# Side-chain replacements in a nanobody against a dinitrogenase iron-molybdenum cofactor biosynthesis domain

The site posed a problem of mixed chemistry. Aromatic rings and arginines lay together on a helical surface, with exposed backbone and an acidic strand residue nearby, so a binder had to cover nonpolar surface while satisfying the polar groups within it. The target was a dinitrogenase iron-molybdenum cofactor biosynthesis domain-containing protein from a Deltaproteobacteria bacterium, and the binder was a nanobody (VHH), numbered here sequentially along its chain.

Target sequence: MVGKMSETVVAIPEFNGIVAPRLDCASKIIIAHLQNGQIKDKQELNLNNVNPYQLIGILTEKGVQKVICYHLCRRDWYSLRANGIEVMARISGNVEEILKNLAAGKLSTSNAIPFWRKGTDGICRGKGRSRRGRRGRRWEQD

Starting nanobody: QVQLQESGGGLVQAGGSLRLSCAASGSISSIDGMGWYRQAPGKQREFVAISLPDSTNYAGSVKGRFTISRDNAKNTVYLQMNSLEPEDTAVYYCNVFTELAEYWGQGTQVTVSA

This is the structural model for those sequences.
Amino acid sequence: MVGKMSETVVAIPEFNGIVAPRLDCASKIIIAHLQNGQIKDKQELNLNNVNPYQLIGILTEKGVQKVICYHLCRRDWYSLRANGIEVMARISGNVEEILKNLAAGKLSTSNAIPFWRKGTDGICRGKGRSRRGRRGRRWEQD
Amino acid sequence: QVQLQESGGGLVQAGGSLRLSCAASGSISSIDGMGWYRQAPGKQREFVAISLPDSTNYAGSVKGRFTISRDNAKNTVYLQMNSLEPEDTAVYYCNVFTELAEYWGQGTQVTVSA
């Protein structure tokens, strides 16, 4: 029996084959289409000249449903969630292996959300300057 | 922990309306966002609507027909669904997140008959 297609489209910030340490510092993102337990398609996007709002537009246009990353700042978290994109945070390791595990239903989803354990963990450090920290917003300190 | 109680699902004919509710209770320090996702049989869970302190957003397929609102005093989010179509048939899940954690409801079935 050929079941109905259940396609999952995911994005993973990547550096040298592994999940990038931070989404806001990543220069490359992999967009993968997963279907029937397999990686159907992958593409690579350069992020060097892409601001955060443009990134959301690109991810939405490409039908991305989930971002899998290790760390992300509060701006990026809220921007993704505001546009309905789910986030699996605190995932690290080899991108190809993560994609295979996700396609096979073997990637654990328990508690894969961001926890900003230190006061500055939620502050963005990537594109643009974050000198002297951001002020005036309490959530940036957690 | 936070518990989510969804209600308001059911069977409705095309063109009809339903209102979903989701109340959050438990150890809630601060809710950042409340929203709705849905999953039709054989499909991946998809975004429907979200309410943040200063904004709302909708999936394109429901914009203009669905309205999200929330009552912060009751930690409750609502989804008013008008002009329902058979393609809106799905299990609707409440989603609530804080800075520290994310919670999902058990889901409520919405069935739209032709």
């Amino acid at each position: 029996m050929v079941g109905k297609m259940s396609e999952t489209v995911v994005a993973i910030p990547e550096f040298n084959g592994i999940v990038a340490p931070r989404l806001d510092c990543a220069s490359k993102i992999i967009i993968a289409h997963l279907q029937n337990g397999q990686i159907k398609d992958k593409q690579e996007l350069n992020l060097n000249n892409v601001n955060p709002y443009q990134l959301i537009g690109i991810l939405t246009e490409k039908g991305v449903q989930k971002v899998i990353c290790y760390h992300l700042c509060r701006r990026d978290w809220y921007s993704l969630r505001a546009n309905g994109i789910e986030v699996m945070a605190r995932i690290s390791g080899n991108v190809e292996e993560i994609l295979k595990n996700l396609a096979a239903g073997k990637l654990s989803t328990s508690n894969a959300i961001p926890f900003w354990r230190k006061g500055t963990d939620g502050i963005c450090r990537g594109k643009g300057r974050s000198r002297r920290g951001r002020r005036g917003r309490r959530w940036e300190q957690d | 922990q936070v518990q989510l109680q969804e209600s308001g699902g059911g069977l409705v004919q095309a063109g009809g309306s339903l209102r979903l509710s989701c109340a959050a209770s438990g150890s809630i320090s601060s809710i950042d966002g409340m929203g709705w996702y849905r999953q039709a049989p054989g499909k991946q869970r998809e975004f429907v609507a979200i309410s943040l302190p200063d904004s709302t957003n909708y999936a394109g397929s429901v914009k203009g027909r669905f309205t999200i609102s929330r009552d912060n005093a009751k930690n409750t989010v609502y989804l008013q669904m008008n002009s329902l179509e058979p393609e809106d048939t799905a299990v609707y899940y409440c989603n609530v997140f804080t800075e520290l954690a994310e919670y999902w409801g058990q889901g409520t079935q919405v069935t739209v008959s032709a």

Every structure and outcome here came from a prediction model, and none was measured at the bench.

At the start, the nanobody's CDR3 placed F97 against target W77, Y78 and R81. Its E99 formed a salt bridge with target R74, while E102 and N95 engaged R81. CDR2 gathered around target A82, and framework residues Y37, R45, F47 and W104 covered the target from N83 to E86. Each step was compared with the parent, the best design up to that point. All replacements were in the nanobody.

## Step 1: S55->V and E102->D

Swapped into the parent, S55->V and E102->D boosted predicted binding. In CDR3, D102 kept the salt bridge to target R81 and added packing against I113. In CDR2, S55 had made no lasting contact, and V55 only grazed target A82. The shorter acid may have held the loop closer to the target, although the two effects were not separated. This variant became the parent.

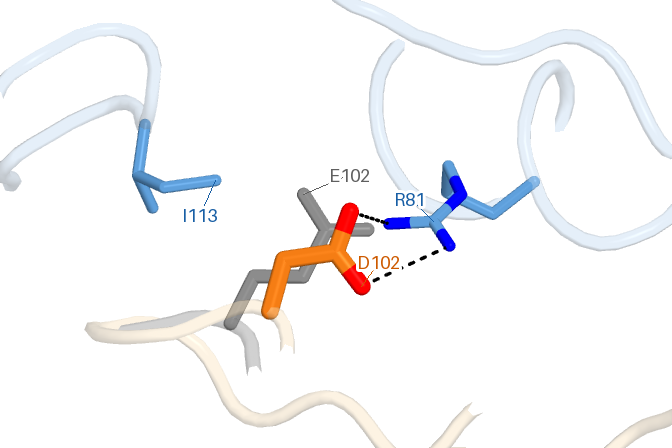
E102->D beside target R81 and I113, with the old side chain gray, the new one orange and target residues blue. Here and below, any dashes link polar atoms that lie close in one sampled model; a bond that most other predictions lack is treated as absent in the text.

## Step 2: N57->L, E99->P and L100->I

Predicted binding by the N57->L, E99->P, L100->I variant trailed far behind the parent's. The model found no reliable placement for it. In the parent, N57 of CDR2 had hydrogen-bonded to the backbone of target A82, E99 had paired with R74 and leaned on W116, and L100 had touched F115. Leucine's side chain cannot hydrogen-bond, and proline removes the charge while constraining the backbone, so either could have contributed. The parent stayed.

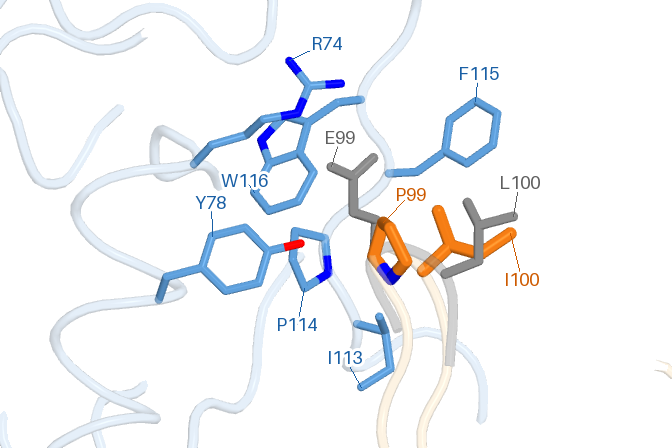
E99->P and L100->I overlaid on the parent's pose, near target R74, F115 and W116.

## Step 3: L52->K, N57->I and D102->Y

Binding after L52->K, N57->I and D102->Y was computed to be much weaker. No dependable pose emerged, leaving only the old contacts to reason from. Lysine put a charge where L52 of CDR2 had rested on target Y78 and A82, isoleucine lacked the amide that had bonded to the A82 backbone, and tyrosine removed the acid facing R81. None was kept.

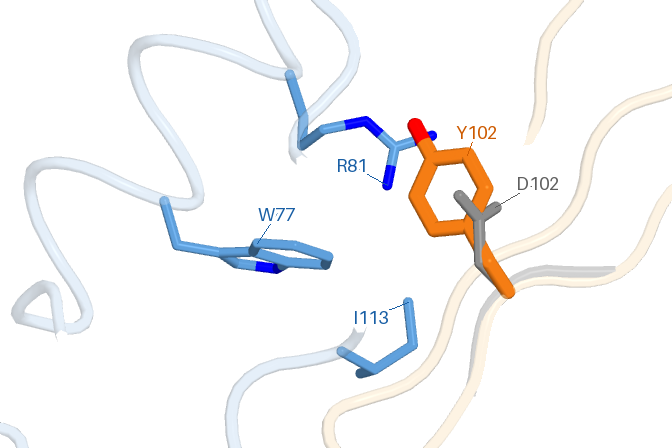
D102->Y overlaid on the parent's pose, with target W77, R81 and I113.

## Step 4: L52->V, T56->I and T98->S

Per the model, L52->V, T56->I and T98->S probably enhanced recognition of the target. The smaller V52 still packed against target A82, though no longer against Y78. Position 56 in CDR2 made no persistent contact with either side chain, and position 98 in CDR3 only brushed target W77. Elsewhere, nanobody E99 gained packing on W77. Trimming side chains may have let the loops settle, but the contacts offered little explanation. All three were carried forward.

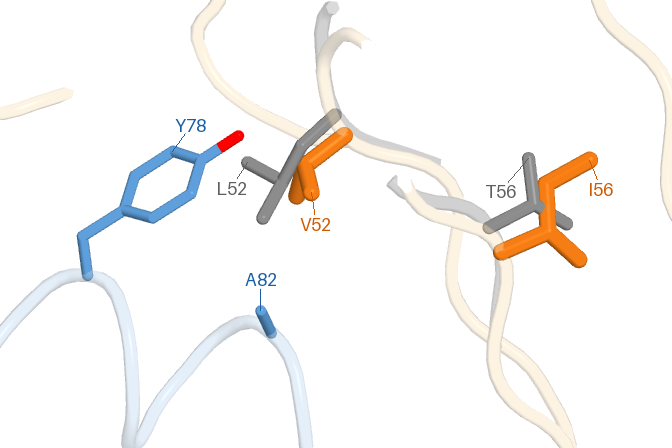
L52->V and T56->I, shown with target Y78 and A82.

## Step 5: L100->Y and D102->Y

The pair L100->Y and D102->Y was scored as probably a far worse binder. The complex could not be modelled with any certainty. L100 had only skimmed target I113, whereas D102 had held the salt bridge to R81. The missing charge seemed the likelier cause, though adding two large rings to CDR3 might also have crowded it. The parent was retained.

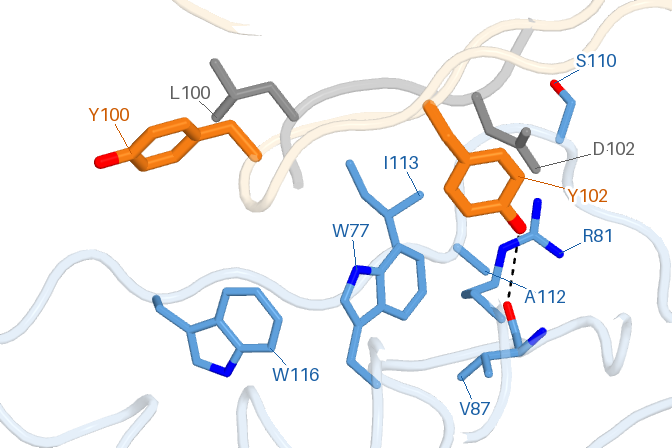
D102->Y and L100->Y, with target residues including W77, R81, I113 and W116.

## Step 6: V52->Q, N57->Y and L100->W

Introduced together, V52->Q, N57->Y and L100->W impaired predicted binding. The nanobody adopted a different pose, in which both CDR2 positions left target A82. Q52 lightly touched target P21 and Y70, Y57 lay against F15, I18 and P21, and W100 moved from the edge of I113 to F115 and K118. The new aromatic packing apparently did not repay the loss of the original arrangement, and the variant was set aside.

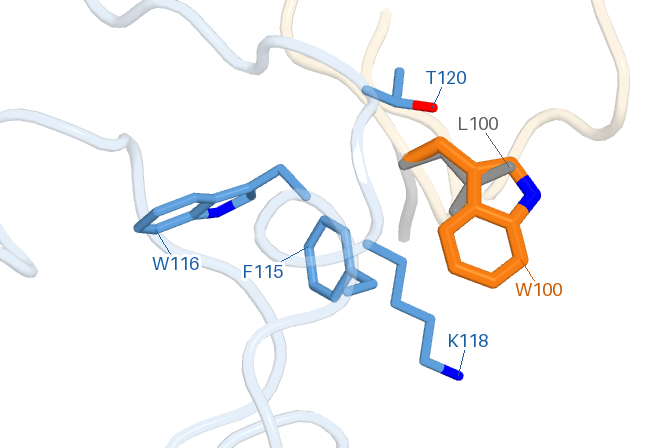
L100->W near target F115, W116, K118 and T120, with the old binder overlaid on the new pose.

## Step 7: D32->A and D102->F

Modelled binding by the D32->A, D102->F variant fell well short of the parent's. In CDR1, A32 packed against target W77 and Y78, where D32 had just grazed W77. F102 reached target I113 but could not form the salt bridge to R81. Nanobody Y37 gained a hydrogen bond to R81, while W104 lost contact with target E86. With the pose still readable, this suggested that nonpolar packing and a neutral hydrogen bond were poor substitutes for the ion pair. Neither replacement was kept.

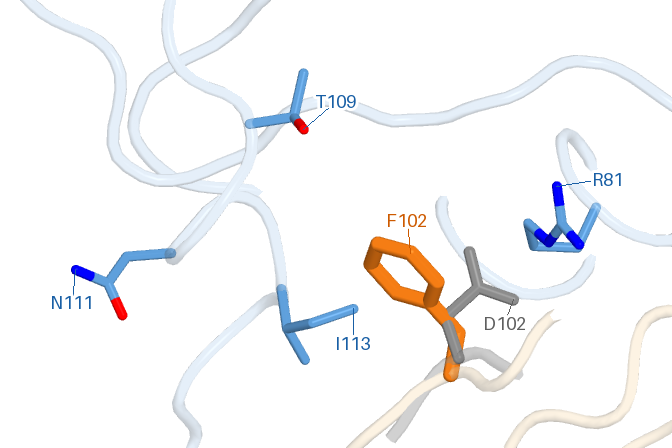
D102->F with target R81, T109, N111 and I113.

## Step 8: V52->F and F97->Y

After V52->F and F97->Y, expected binding was much weaker. The model settled on no convincing pose. V52 had sat against target A82, and F97 of CDR3 against W77 and R81. A ring at 52 may have been too bulky, or the added hydroxyl at 97 may have lacked room or a partner. The parent stood.

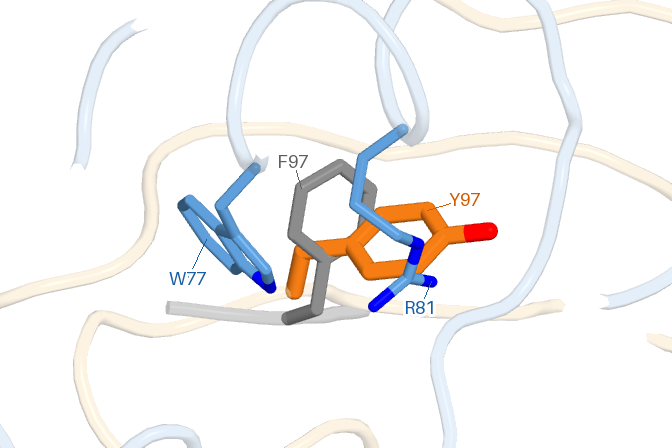
F97->Y overlaid on the parent's pose, beside target W77 and R81.

## Step 9: I50->Q and D102->Y

According to the model, I50->Q and D102->Y probably impaired recognition severely. The docking was again unresolved. Glutamine brought a polar amide to where I50 of CDR2 had covered the methyl group of target A82, and tyrosine again removed the counter-charge for R81. Both were plausible liabilities, and both were dropped.

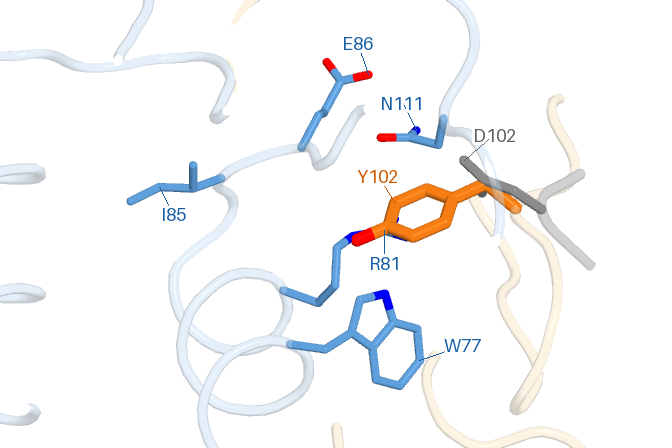
D102->Y overlaid on the parent's pose, with target W77, R81, I85, E86 and N111.

## Step 10: D32->P, N95->G and A101->T

The combination D32->P, N95->G and A101->T was rated as probably a much poorer binder. Glycine erased the hydrogen bond from N95 of CDR3 to target R81, and the pose shifted. P32 packed on target W77, and position 101 traded a faint touch on I113 for one on F115. Nanobody L100 gained target P114, but F47 lost N83 and E99 lost W77. Removing a partner of R81 may have loosened the interface, though altered backbone flexibility could also have mattered. The parent was unchanged.

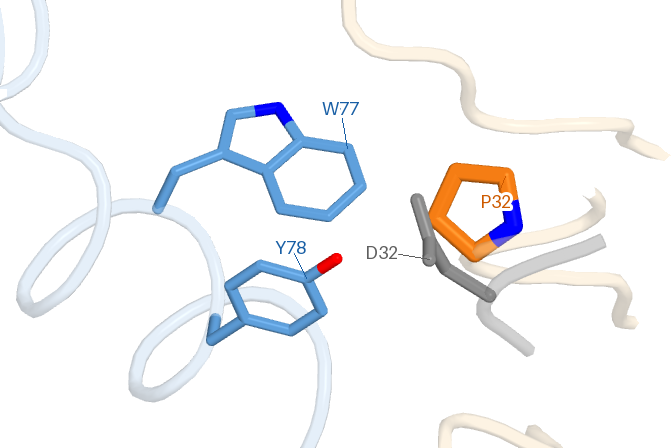
D32->P beside target W77 and Y78.

## Step 11: E99->W and A101->V

Placed in the parent, E99->W and A101->V strengthened predicted binding. Position 99 gave up its salt bridge to target R74 and its contact with W116. Instead, the tryptophan packed against C73, R74, W77, T120 and G122, and a backbone hydrogen bond linked it to R117. V101 pressed on target I113 and R117, where alanine had scarcely reached I113.

The pose shifted, bringing nanobody L100 onto target W77 and T120 and giving Y37 a hydrogen bond to R81, while Q44 lost its bond to target T8. The broad indole and branched valine seemed to bury enough surface to outweigh the lost ion pair. This variant became the parent.

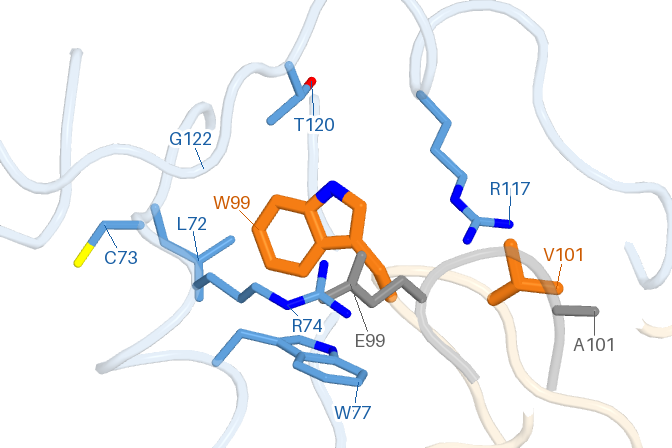
E99->W and A101->V among target C73, R74, W77, R117, T120 and G122.

## Step 12: S30->G and W99->E

Computed binding by the S30->G, W99->E variant lagged far behind the parent's. Glutamate restored the salt bridge to target R74 but lost the tryptophan's packing and the backbone bond to R117. As the pose shifted, nanobody L100 exchanged target T120 for L72 and F115, V101 left R117, and Q44 touched T8. Position 30 in CDR1 had no stable contact before or after, so the lost indole was the more likely cause. The parent was kept.

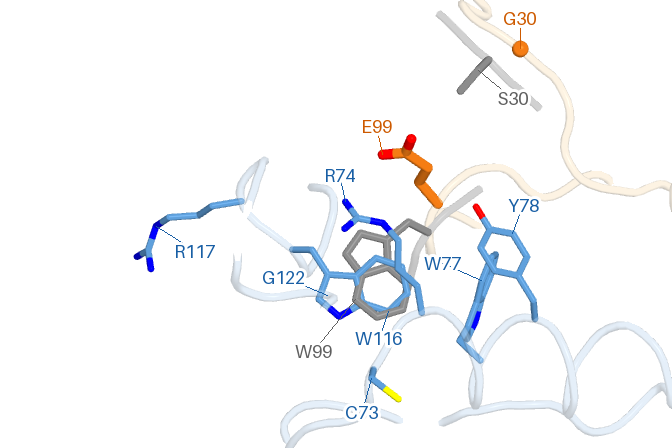
W99->E and S30->G, with target residues including R74, W77, R117 and G122.

## Step 13: I50->M, P53->Y and V101->I

Predicted binding after I50->M, P53->Y and V101->I was about the same. M50 still covered target A82. In CDR2, Y53 lost proline's backbone hydrogen bond to target Y78 and packed on R138 and W139, while I101 kept R117 but lost I113. Target Y78 gained contacts from nanobody D32 and F97 and lost V52, while D32 left target W77 and W99 left T120. Gains and losses appeared to cancel, and the parent remained.

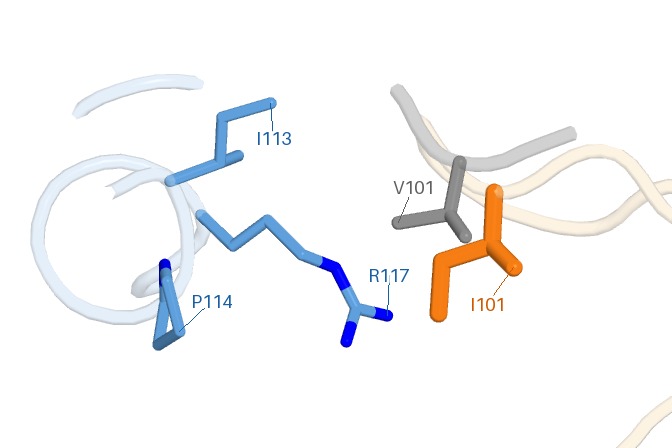
V101->I with target I113, P114 and R117.

## Step 14: W99->M and V101->A

In the model's view, W99->M and V101->A probably weakened recognition greatly. M99 packed on target R74, W77 and W116 but missed C73, T120, G122 and the backbone bond to R117. A101 made no sustained contact. Nanobody L100 also lost target W77 and T120, and Y37 lost its bond to R81. Nonpolar character alone seemed insufficient, with size and shape mattering at one or both positions. Neither replacement was adopted.

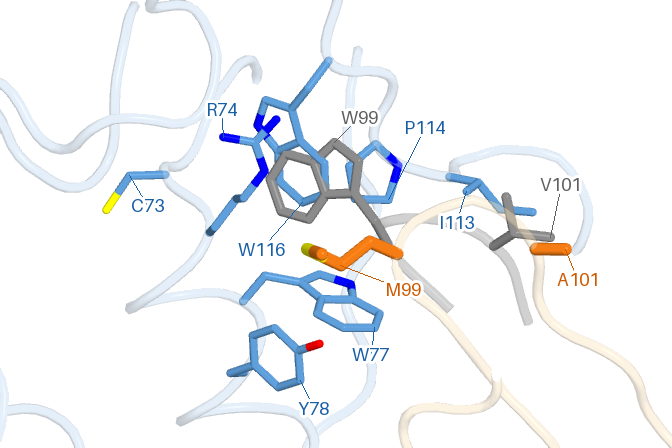
W99->M and V101->A, with target residues including R74, W77, I113 and W116.

## Step 15: I50->V and D102->Y

The pair I50->V and D102->Y came out as probably a far weaker binder. No trustworthy pose was obtained. Valine only modestly shortened the side chain facing target A82, which cast more suspicion on losing the salt bridge to R81. D102->Y was never tested alone, but every variant carrying it was predicted to fare much worse. The parent stayed.

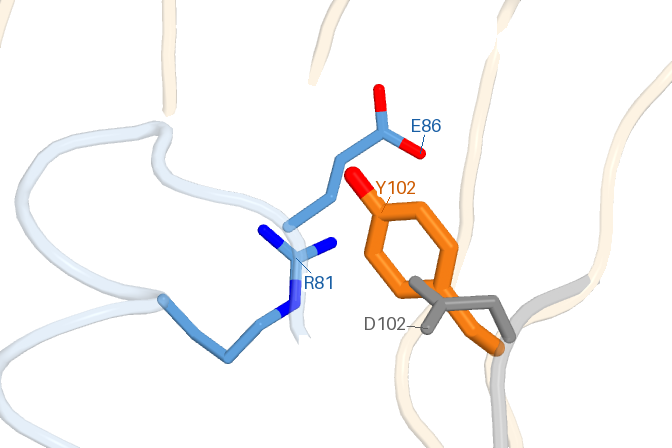
D102->Y overlaid on the parent's pose, with target R81 and E86.

## The resulting design

The best design came from step 11 and carried L52->V, S55->V, T56->I, T98->S, E99->W, A101->V and E102->D. Its interface was modelled with confidence, and its predicted binding was far better than that of the starting nanobody.

Final nanobody: QVQLQESGGGLVQAGGSLRLSCAASGSISSIDGMGWYRQAPGKQREFVAISVPDVINYAGSVKGRFTISRDNAKNTVYLQMNSLEPEDTAVYYCNVFSWLVDYWGQGTQVTVSA

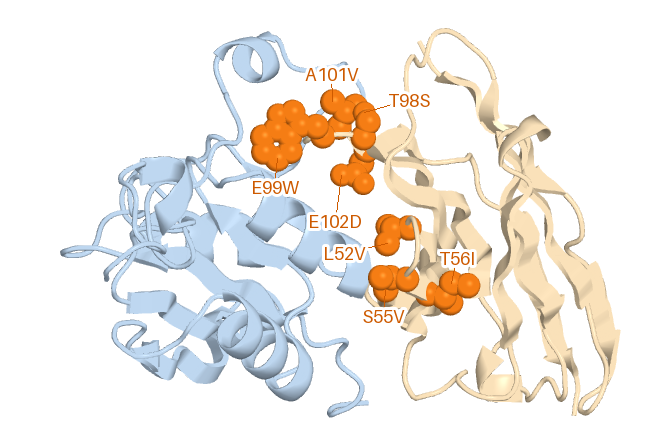
The final complex, with the target pale blue, the binder pale orange and side chains that differ from the start as orange spheres.

## What this target wanted from a binder

The predictions favored different treatment for two target arginines. R81 suited polar partners: an aspartate at nanobody position 102, with hydrogen bonds from N95 and Y37, and F97 packed alongside. Around R74 and W77, broad packing was preferred to an ion pair, with tryptophan at 99 supported by L100 and by a branched aliphatic residue at 101 facing target I113 and R117.

At target A82, the predictions favored nonaromatic, nonpolar side chains at nanobody positions 50 and 52, with N57 bonding to the target backbone. Framework contacts from Y37, R45, F47 and W104 to target N83, G84 and E86 were present in the first and final designs, but those nanobody residues were never varied.

The choices to avoid were an aromatic at 102, glutamate or methionine in place of W99, a polar or aromatic residue at 52, and removal of the amide at 57 or 95. Each was tested alongside other replacements, so these preferences remained inferences from the predicted patterns.